Mutating a minibinder against phosphoribosyl-AMP cyclohydrolase

The target, phosphoribosyl-AMP cyclohydrolase from Bacillota: MRAAVIDVQTLKFDEKGLIPAIVQDAETGKVLTLAYMNRQSLAISLEKGLTCFWSRSRQELWLKGKTSGNYQHIVELRADCDRDALLIRVRKEGPACHLGTDSCFDGAVFFVREER

The starting binder, 85 residues long: YDKEIQKVFSELDKILVRKKFSDKELKEIVKIFAKYSKNDEDKAYAASQAFFLYFKLGNQFEKYLSLLPEKLAKEVRERYERFNQ

Modelled complex:
């Protein structure tokens, strides 16, 4: 898999070597989850064309879908303007959330403003 | 929390994603993993980075696993097995 247009060395990882990644459904535009990557999980993701993340709670690399079959195939990877966050557009093979929902953001709403 | 360890790991993170490593470099990297594998958090980091090298280098990395403390080398192999199943 070819690297992104920008050099990954320009990305700004935090003091723990992590960068947040917003995962978006490339077909619907829906935001699916916020996860974290380190340089190693990003390198694996680019090589395999599948999202691989860093689990902060388990302190290990994990390939999304390996056990469940709910893989996320990377269509596009973007950095934000400051290079300190990623947007990963994916084609998914099932629920993105470990709770079984399509998105991790389907379950809780704390505020809705009535407009438009 | 330990600024020296965080600095060493931060620089190592950048080095490990490079394409090629000499035998001398890999031995030095393995020494760093062994040095910083005494507490659970540093051991988890070292295991993950050594696993990443195993992922990249395959069987070529086996001889360097023997240079790690036995518990760390076992964890690296277990991570490799879990990741490839």
């Amino acid at each position: 898999m070819r690297a992104a247009v920008i050099d990954v060395q320009t990305l700004k990882f935090d003091e723990k070597g992590l960068i947040p990644a917003i995962v978006q459904d490339a077909e619907t535009g829906k935001v699916l989850t916020l996860a974290y990557m380190n340089r190693q999980s990003l390198a694996i993701s680019l090589e395999k064309g599948l999202t691989c993340f860093w689990s902060r709670s388990r302190q290990e690399l994990w390939l999304k879908g390996k056990t469940s079959g709910n893989y996320q195939h990377i269509v596009e990877l973007r950095a934000d303007c400051d290079r300190d966050a990623l947007l990963i557009r994916v084609r998914k093979e099932g629920p993105a959330c470990h709770l079984g929902t399509d998105s991790c953001f389907d379950g809780a709403v704390f505020f809705v403003r009535e407009e438009r | 929390y330990d600024k020296e360890i965080q600095k060493v790991f931060s620089e190592l993170d950048k080095i490990l994603v490079r394409k090629k490593f000499s035998d001398k470099e890999l031995k030095e990297i393995v020494k760093i993993f062994a040095k910083y594998s005494k507490n659970d958090e540093d051991k988890a980091y070292a295991a993950s980075q050594a696993f990443f090298l195993y992922f990249k280098l395959g069987n070529q990395f086996e001889k360097y696993l023997s240079l790690l403390p036995e518990k760390l080398a076992k964890e690296v192999r277990e991570r490799y097995e879990r990741f490839n199943q």

The target site combined a helix bearing Arg39, Gln40, Ala43, Ile44, Glu47 and Lys48 with strands bearing Cys52, Trp54, Gln59, Glu60, Leu61 and Leu63. Loops added Glu15, Lys16, Gly17 and Lys66. All structures and binding effects were computed rather than measured. Each trial mutated the best binder so far, the incumbent, and was compared with it.

Trial 1 changed Leu16 to Ile, Val17 to Thr and Ser48 to Gly. The originals respectively grazed target Gln40 and rested against Arg39 and Trp54. The variant behaved as a compromised binder in the prediction. No reliable pose emerged, though glycine may have loosened helix 3.

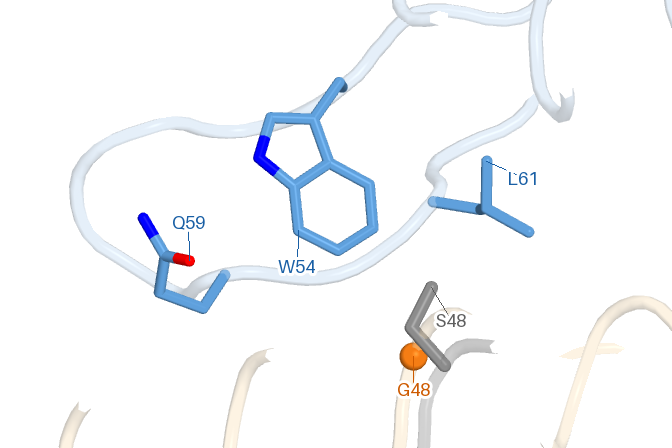
Ser48 to Gly, with the old residue gray, the new orange, and target Trp54, Gln59 and Leu61 blue. Here and below, any dashes link polar atoms that lie close in one sampled model; the text counts only contacts that most of the models share.

Trial 2 changed Ile5 to Ser and Phe55 to Tyr. Ile5 had no steady partner, while Phe55 lay against target Ile44, Glu47 and Lys48. The pair improved predicted binding and was kept. Tyr55 retained that packing and hydrogen-bonded to target Glu47, and binder Tyr1 met target Lys16. The added hydroxyl plausibly suited this polar edge, though it was not tested alone.

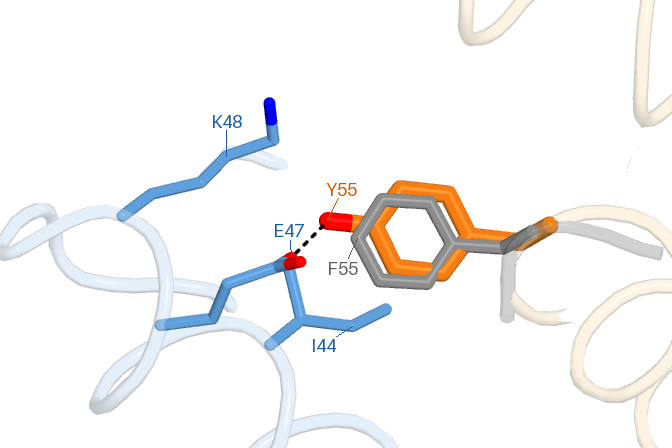
Phe55 to Tyr beside target Ile44, Glu47 and Lys48.

Trial 3 changed Lys14 to Arg and Glu41 to Lys. Lys14 touched the like-charged target Arg39, and Glu41 brushed target Lys16 and Gln59. Predicted affinity came out about even, so the incumbent stayed. Arg14 preserved the likely repulsion, Lys41 found no steady partner, and packing elsewhere showed both gains and losses.

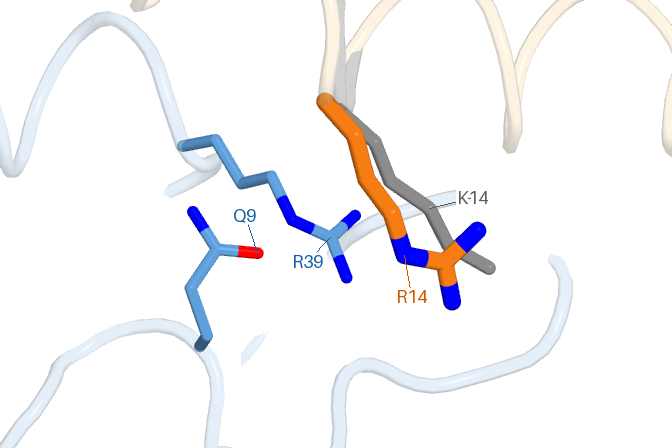
Lys14 to Arg near target Gln9 and Arg39.

Trial 4 changed Glu41 to Asp, Phe52 to Met and Phe83 to Tyr. Glu41 was peripheral, whereas Phe52 covered target Gln40, Ala43 and Ile44, and Phe83 covered target Ile44, Cys52 and Leu63. Binding-wise, the variant was predicted to be severely impaired. It had no dependable pose, perhaps because both hydrophobic contacts were disturbed.

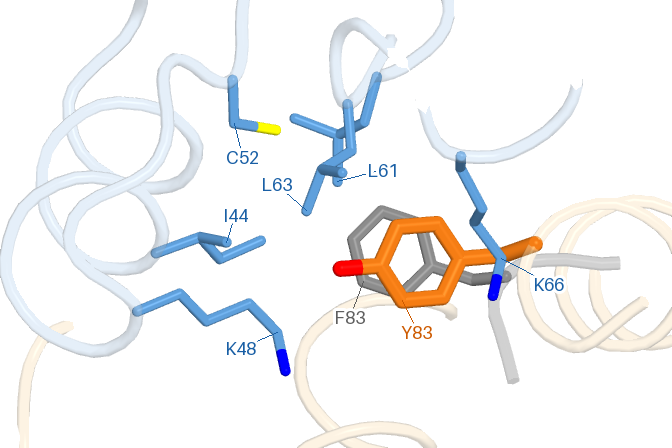
Phe83 to Tyr beside target Ile44, Cys52 and Leu63.

Trial 5 changed Ser10 to Glu and Glu41 to Phe. Ser10 skimmed target Arg39, as Glu41 did target Lys16 and Gln59. The pair appeared detrimental to modelled binding. Glu10 formed no salt bridge, and Phe41 leaned on target Gln59. These contacts did not explain the loss.

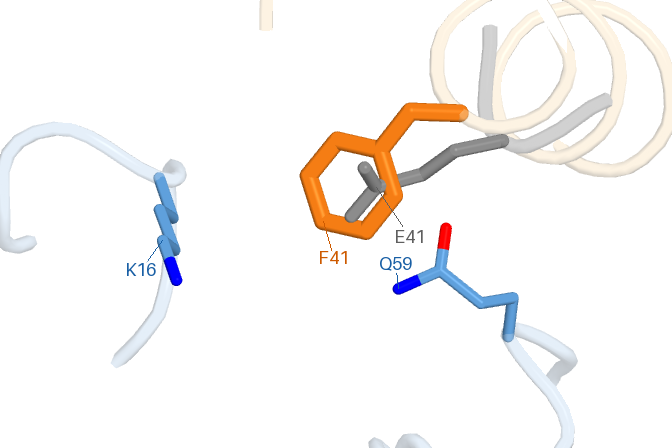
Glu41 to Phe near target Lys16 and Gln59.

Trial 6 changed Tyr1 to Ile, Tyr45 to Leu, Phe52 to Val and Arg79 to Glu. Tyr1 touched target Lys16, Tyr45 target Asn38 and Trp54, and Phe52 the target helix, while Arg79 hydrogen-bonded to the backbone of target Gln59. Predicted engagement waned sharply, leaving no trustworthy pose. Lost aromatic bulk or repulsion between Glu79 and target Glu60 could have contributed.

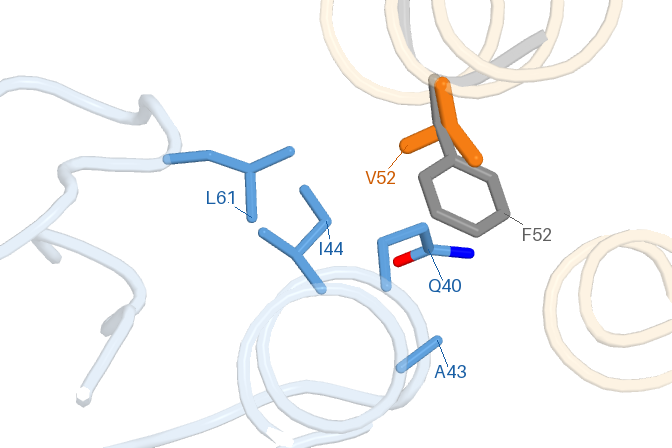
Phe52 to Val, overlaid on the earlier pose, with target Gln40, Ala43 and Ile44.

Trial 7 changed Ser10 to Asn, Asp13 to Ser and Lys14 to Val. Ser10 and Lys14 sat by target Arg39, and Asp13 hydrogen-bonded to target Gln40. The variant behaved as an improved binder in the model and became the incumbent. Asn10 hydrogen-bonded to the backbone of target Glu15, and Ser13 to target Arg39, with a backbone bond to Gln40. Binder Tyr1 lost its contact. Val14 packed against target Arg39 without a like charge, so reduced repulsion and new hydrogen bonds may both have helped.

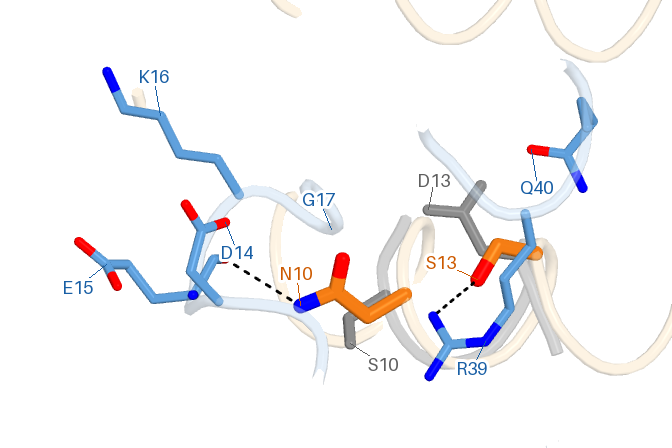
Asp13 to Ser and Ser10 to Asn near target Glu15, Arg39 and Gln40.

Trial 8 changed Glu41 to Asp, Phe83 to Arg and Gln85 to Lys. Phe83 occupied its hydrophobic patch, while Glu41 and Gln85 grazed target Gln59 and Lys66, respectively. The mutations greatly impaired predicted binding. Arg83 made a backbone hydrogen bond to target Lys66 but abandoned the patch, probably a poor home for a charge. Binder Gln6 also lost its packing against target Glu15.

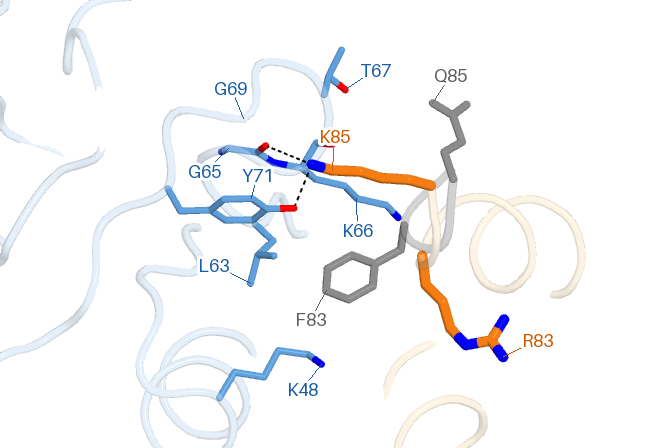
Phe83 to Arg and Gln85 to Lys near target Leu63, Lys66 and Thr67.

Trial 9 changed Leu16 to Ile and Arg79 to Tyr. Leu16 brushed target Gln40, and Arg79 engaged target Gln59 and Glu60. Computed affinity came out roughly level, and neither mutation was kept. Ile16 settled against target Gln40, while Tyr79 lay on target Glu60 and Leu61 and bonded to the latter's backbone, apparently an even trade.

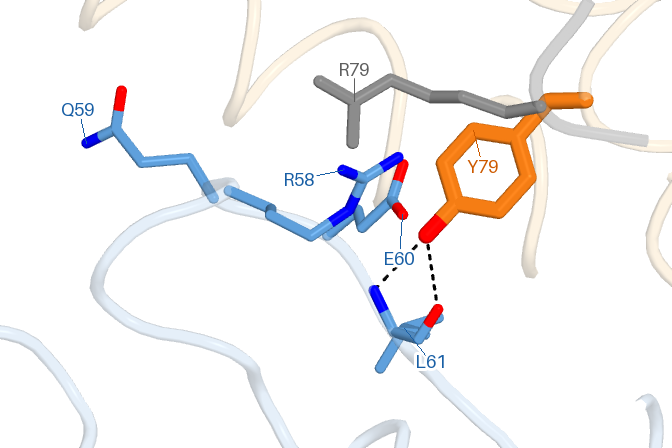
Arg79 to Tyr beside target Gln59, Glu60 and Leu61.

Trial 10 changed Leu16 to Ile, Phe21 to Ile, Asp42 to Asn and Tyr45 to Met. Leu16 grazed target Gln40, Tyr45 rested on target Trp54, and the others lacked steady partners. Predicted binding was improved, and all four were carried forward. Ile16 packed against target Gln40 and Met45 against target Trp54. Since Ile16 had also appeared without a gain, the cause remained unclear.

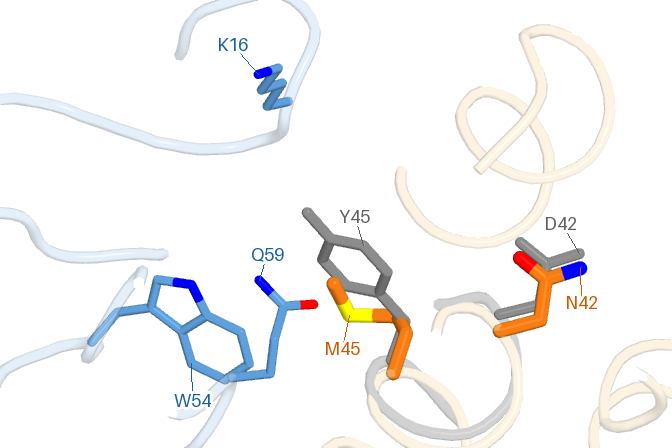
Tyr45 to Met and Asp42 to Asn near target Lys16, Trp54 and Gln59.

Trial 11 changed Ser48 to Thr and Asn84 to Leu. Ser48 abutted target Trp54, and Asn84 skimmed target Lys66. The pair appeared highly detrimental to predicted binding. Yet Thr48 added contact with target Leu61, and Leu84 gained a backbone bond to target Lys66. The contacts did not explain this, though a branched residue may fit poorly at position 48.

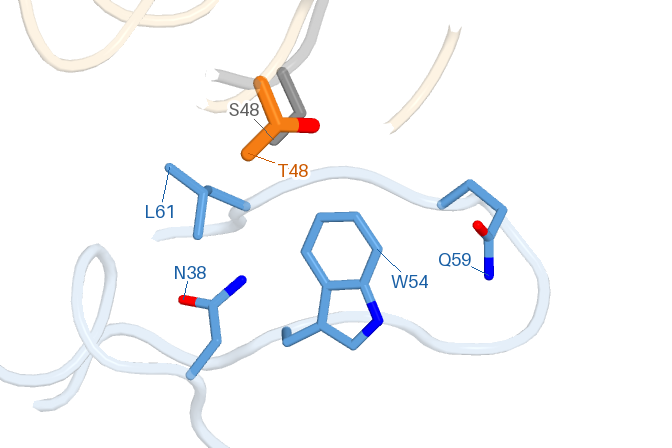
Ser48 to Thr beside target Trp54 and Leu61.

Trial 12 changed Phe52 to Asn, Arg82 to Lys, Phe83 to Ser and Gln85 to His. Both phenylalanines touched target Ile44, Arg82 salt-bridged to target Glu60, and Gln85 had a backbone bond to target Lys66. Modelled engagement fell steeply, with no convincing pose. Replacing both rings with small polar groups probably stripped the interface of its hydrophobic centre.

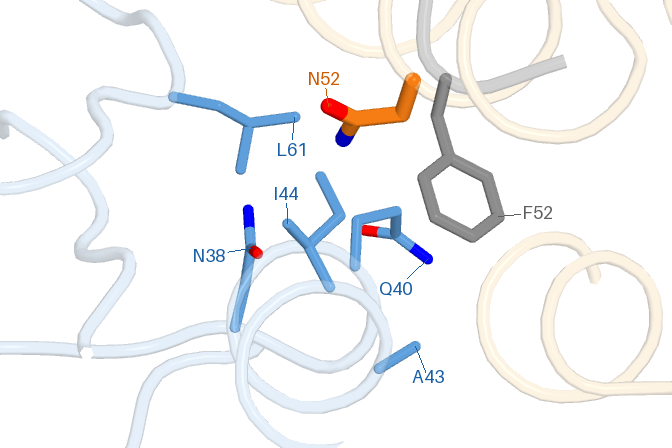
Phe52 to Asn, overlaid on the earlier pose, with target Gln40, Ala43 and Ile44.

Trial 13 changed Lys19 to Glu, Val30 to Ala and Tyr64 to Phe, all at positions without steady target contact. The variant behaved as a weaker binder in the prediction. The replacements found no partners either, but binder Phe83 and Gln85 lost their backbone bonds to target Lys66, suggesting an indirect effect through the fold.

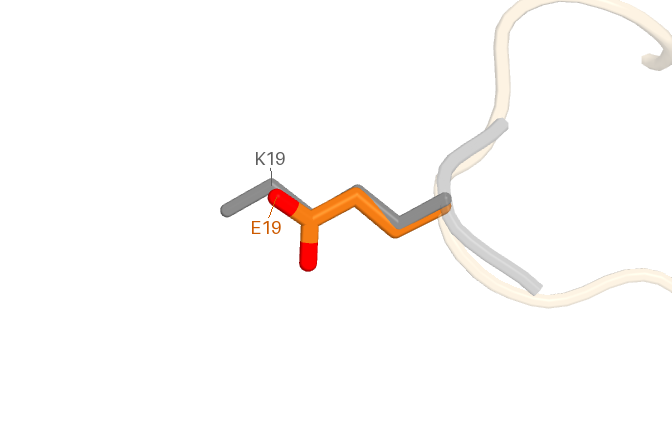
Lys19 to Glu, with no target residue close enough to draw.

Trial 14 changed Ser13 to Asn and Phe83 to His. Ser13 bonded to target Arg39 and Gln40, and Phe83 covered target Ile44, Cys52 and Leu63. Together the mutations strongly impaired computed binding. Asn13 held only target Gln40, and His83 kept just the backbone bond to target Lys66. Histidine was perhaps too small and polar for the patch.

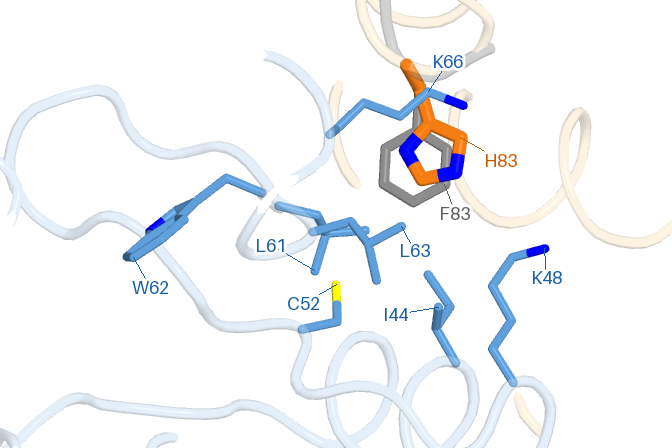
Phe83 to His near target Ile44, Cys52, Leu63 and Lys66.

Trial 15 changed Ser13, the partner of target Arg39 and Gln40, back to Asp, and Leu67, which had no steady target contact, to Lys. Predicted affinity came out far behind. Asp13 nevertheless gained a salt bridge to target Arg39, and binder Ser48 bonded to target Gln40. The contacts offered no clear explanation, but Lys67 might have destabilized the binder.

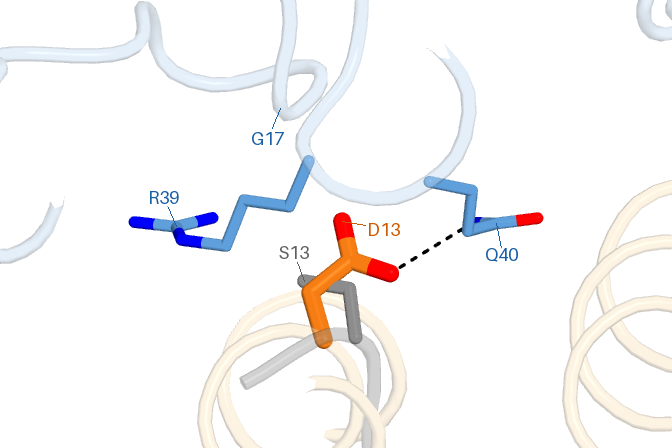
Ser13 to Asp beside target Arg39 and Gln40.

Trial 16 changed Asn10 to His, Tyr55 to Arg and Arg79 to Lys. The originals hydrogen-bonded to target Glu15, Glu47 and Gln59, respectively. Binding-wise, the variant was modelled as badly impaired and could not be placed reliably. Losing those bonds or the tyrosine ring's packing may have been responsible.

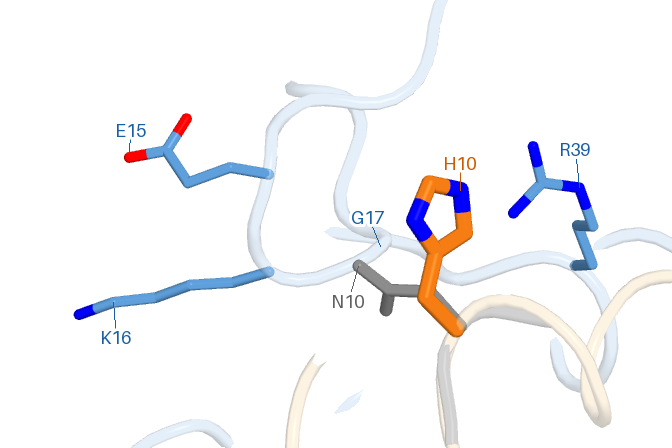
Asn10 to His, overlaid on the earlier pose, with target Glu15 and Arg39.

Trial 17 changed Ser13 to Asp, Tyr55 to Asn, Arg79 to Gln and Phe83 to Tyr. Ser13 and Tyr55 held the target helix, Arg79 the backbone of target Gln59, and Phe83 the hydrophobic patch. The set appeared very detrimental to predicted binding. No clear pose remained, possibly because one ring was removed and another given a hydroxyl in nonpolar surroundings.

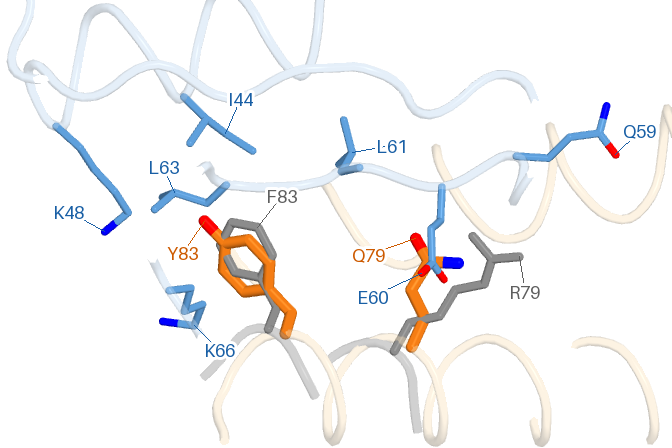
Phe83 to Tyr and Arg79 to Gln near target Ile44, Gln59 and Leu63.

Trial 18 changed Ser13 to Leu, Phe52 to Leu, Arg79 to Gln and Gln85 to Asp. The first two contacted the target helix, and the others target Gln59 and Lys66. Predicted engagement waned drastically, without a credible pose. Leucine may not have replaced the ring at position 52, although polar contacts were altered too.

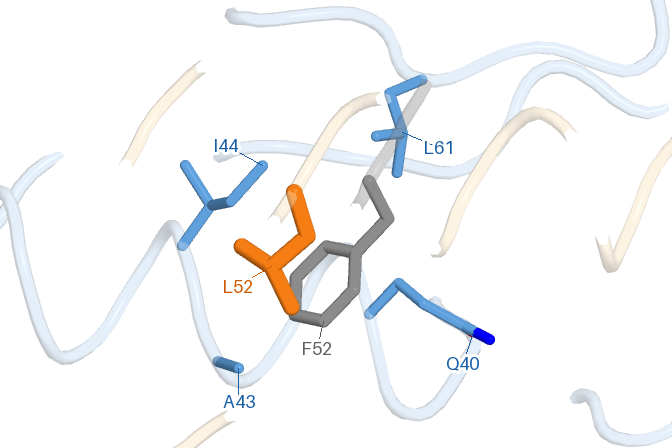
Phe52 to Leu beside target Gln40, Ala43 and Ile44.

The best design combined the mutations of trials 2, 7 and 10 and was predicted to bind far better than the start: YDKESQKVFNELSVIIVRKKISDKELKEIVKIFAKYSKNDENKAMAASQAFFLYYKLGNQFEKYLSLLPEKLAKEVRERYERFNQ

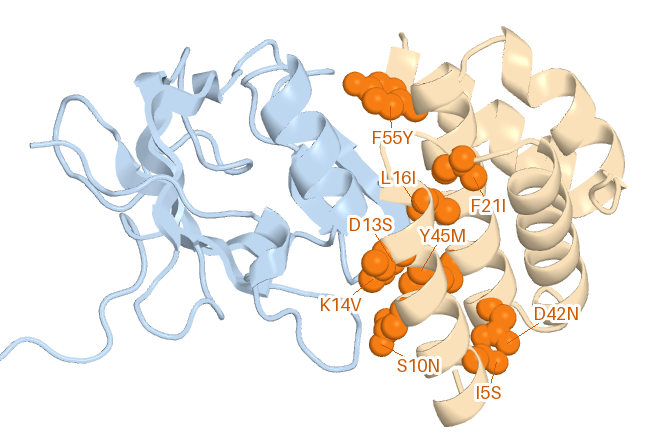
The final complex, with the target pale blue, the binder pale orange and the mutated side chains as orange spheres.

The predictions favored an aromatic centre around target Ile44, with binder Phe52 and Phe83 on largely nonpolar surface and Tyr55 reaching target Glu47. On helix 1 they favored neutral residues: Asn10 and Ser13 for hydrogen bonds, and Val14, Ile16 and Val17 for packing against target Arg39 and Gln40. Target Trp54 accommodated binder Met45 and the small Ser48, while binder Arg79 and Arg82 held target Gln59 and Glu60, with tyrosine apparently tolerated at 79.

The predictions argued against replacing either phenylalanine, removing the ring at 55, placing glycine or threonine at 48, keeping a positive charge beside target Arg39, or assuming that positions outside the interface were free to change. Every trial combined mutations, so each of these preferences remained an inference.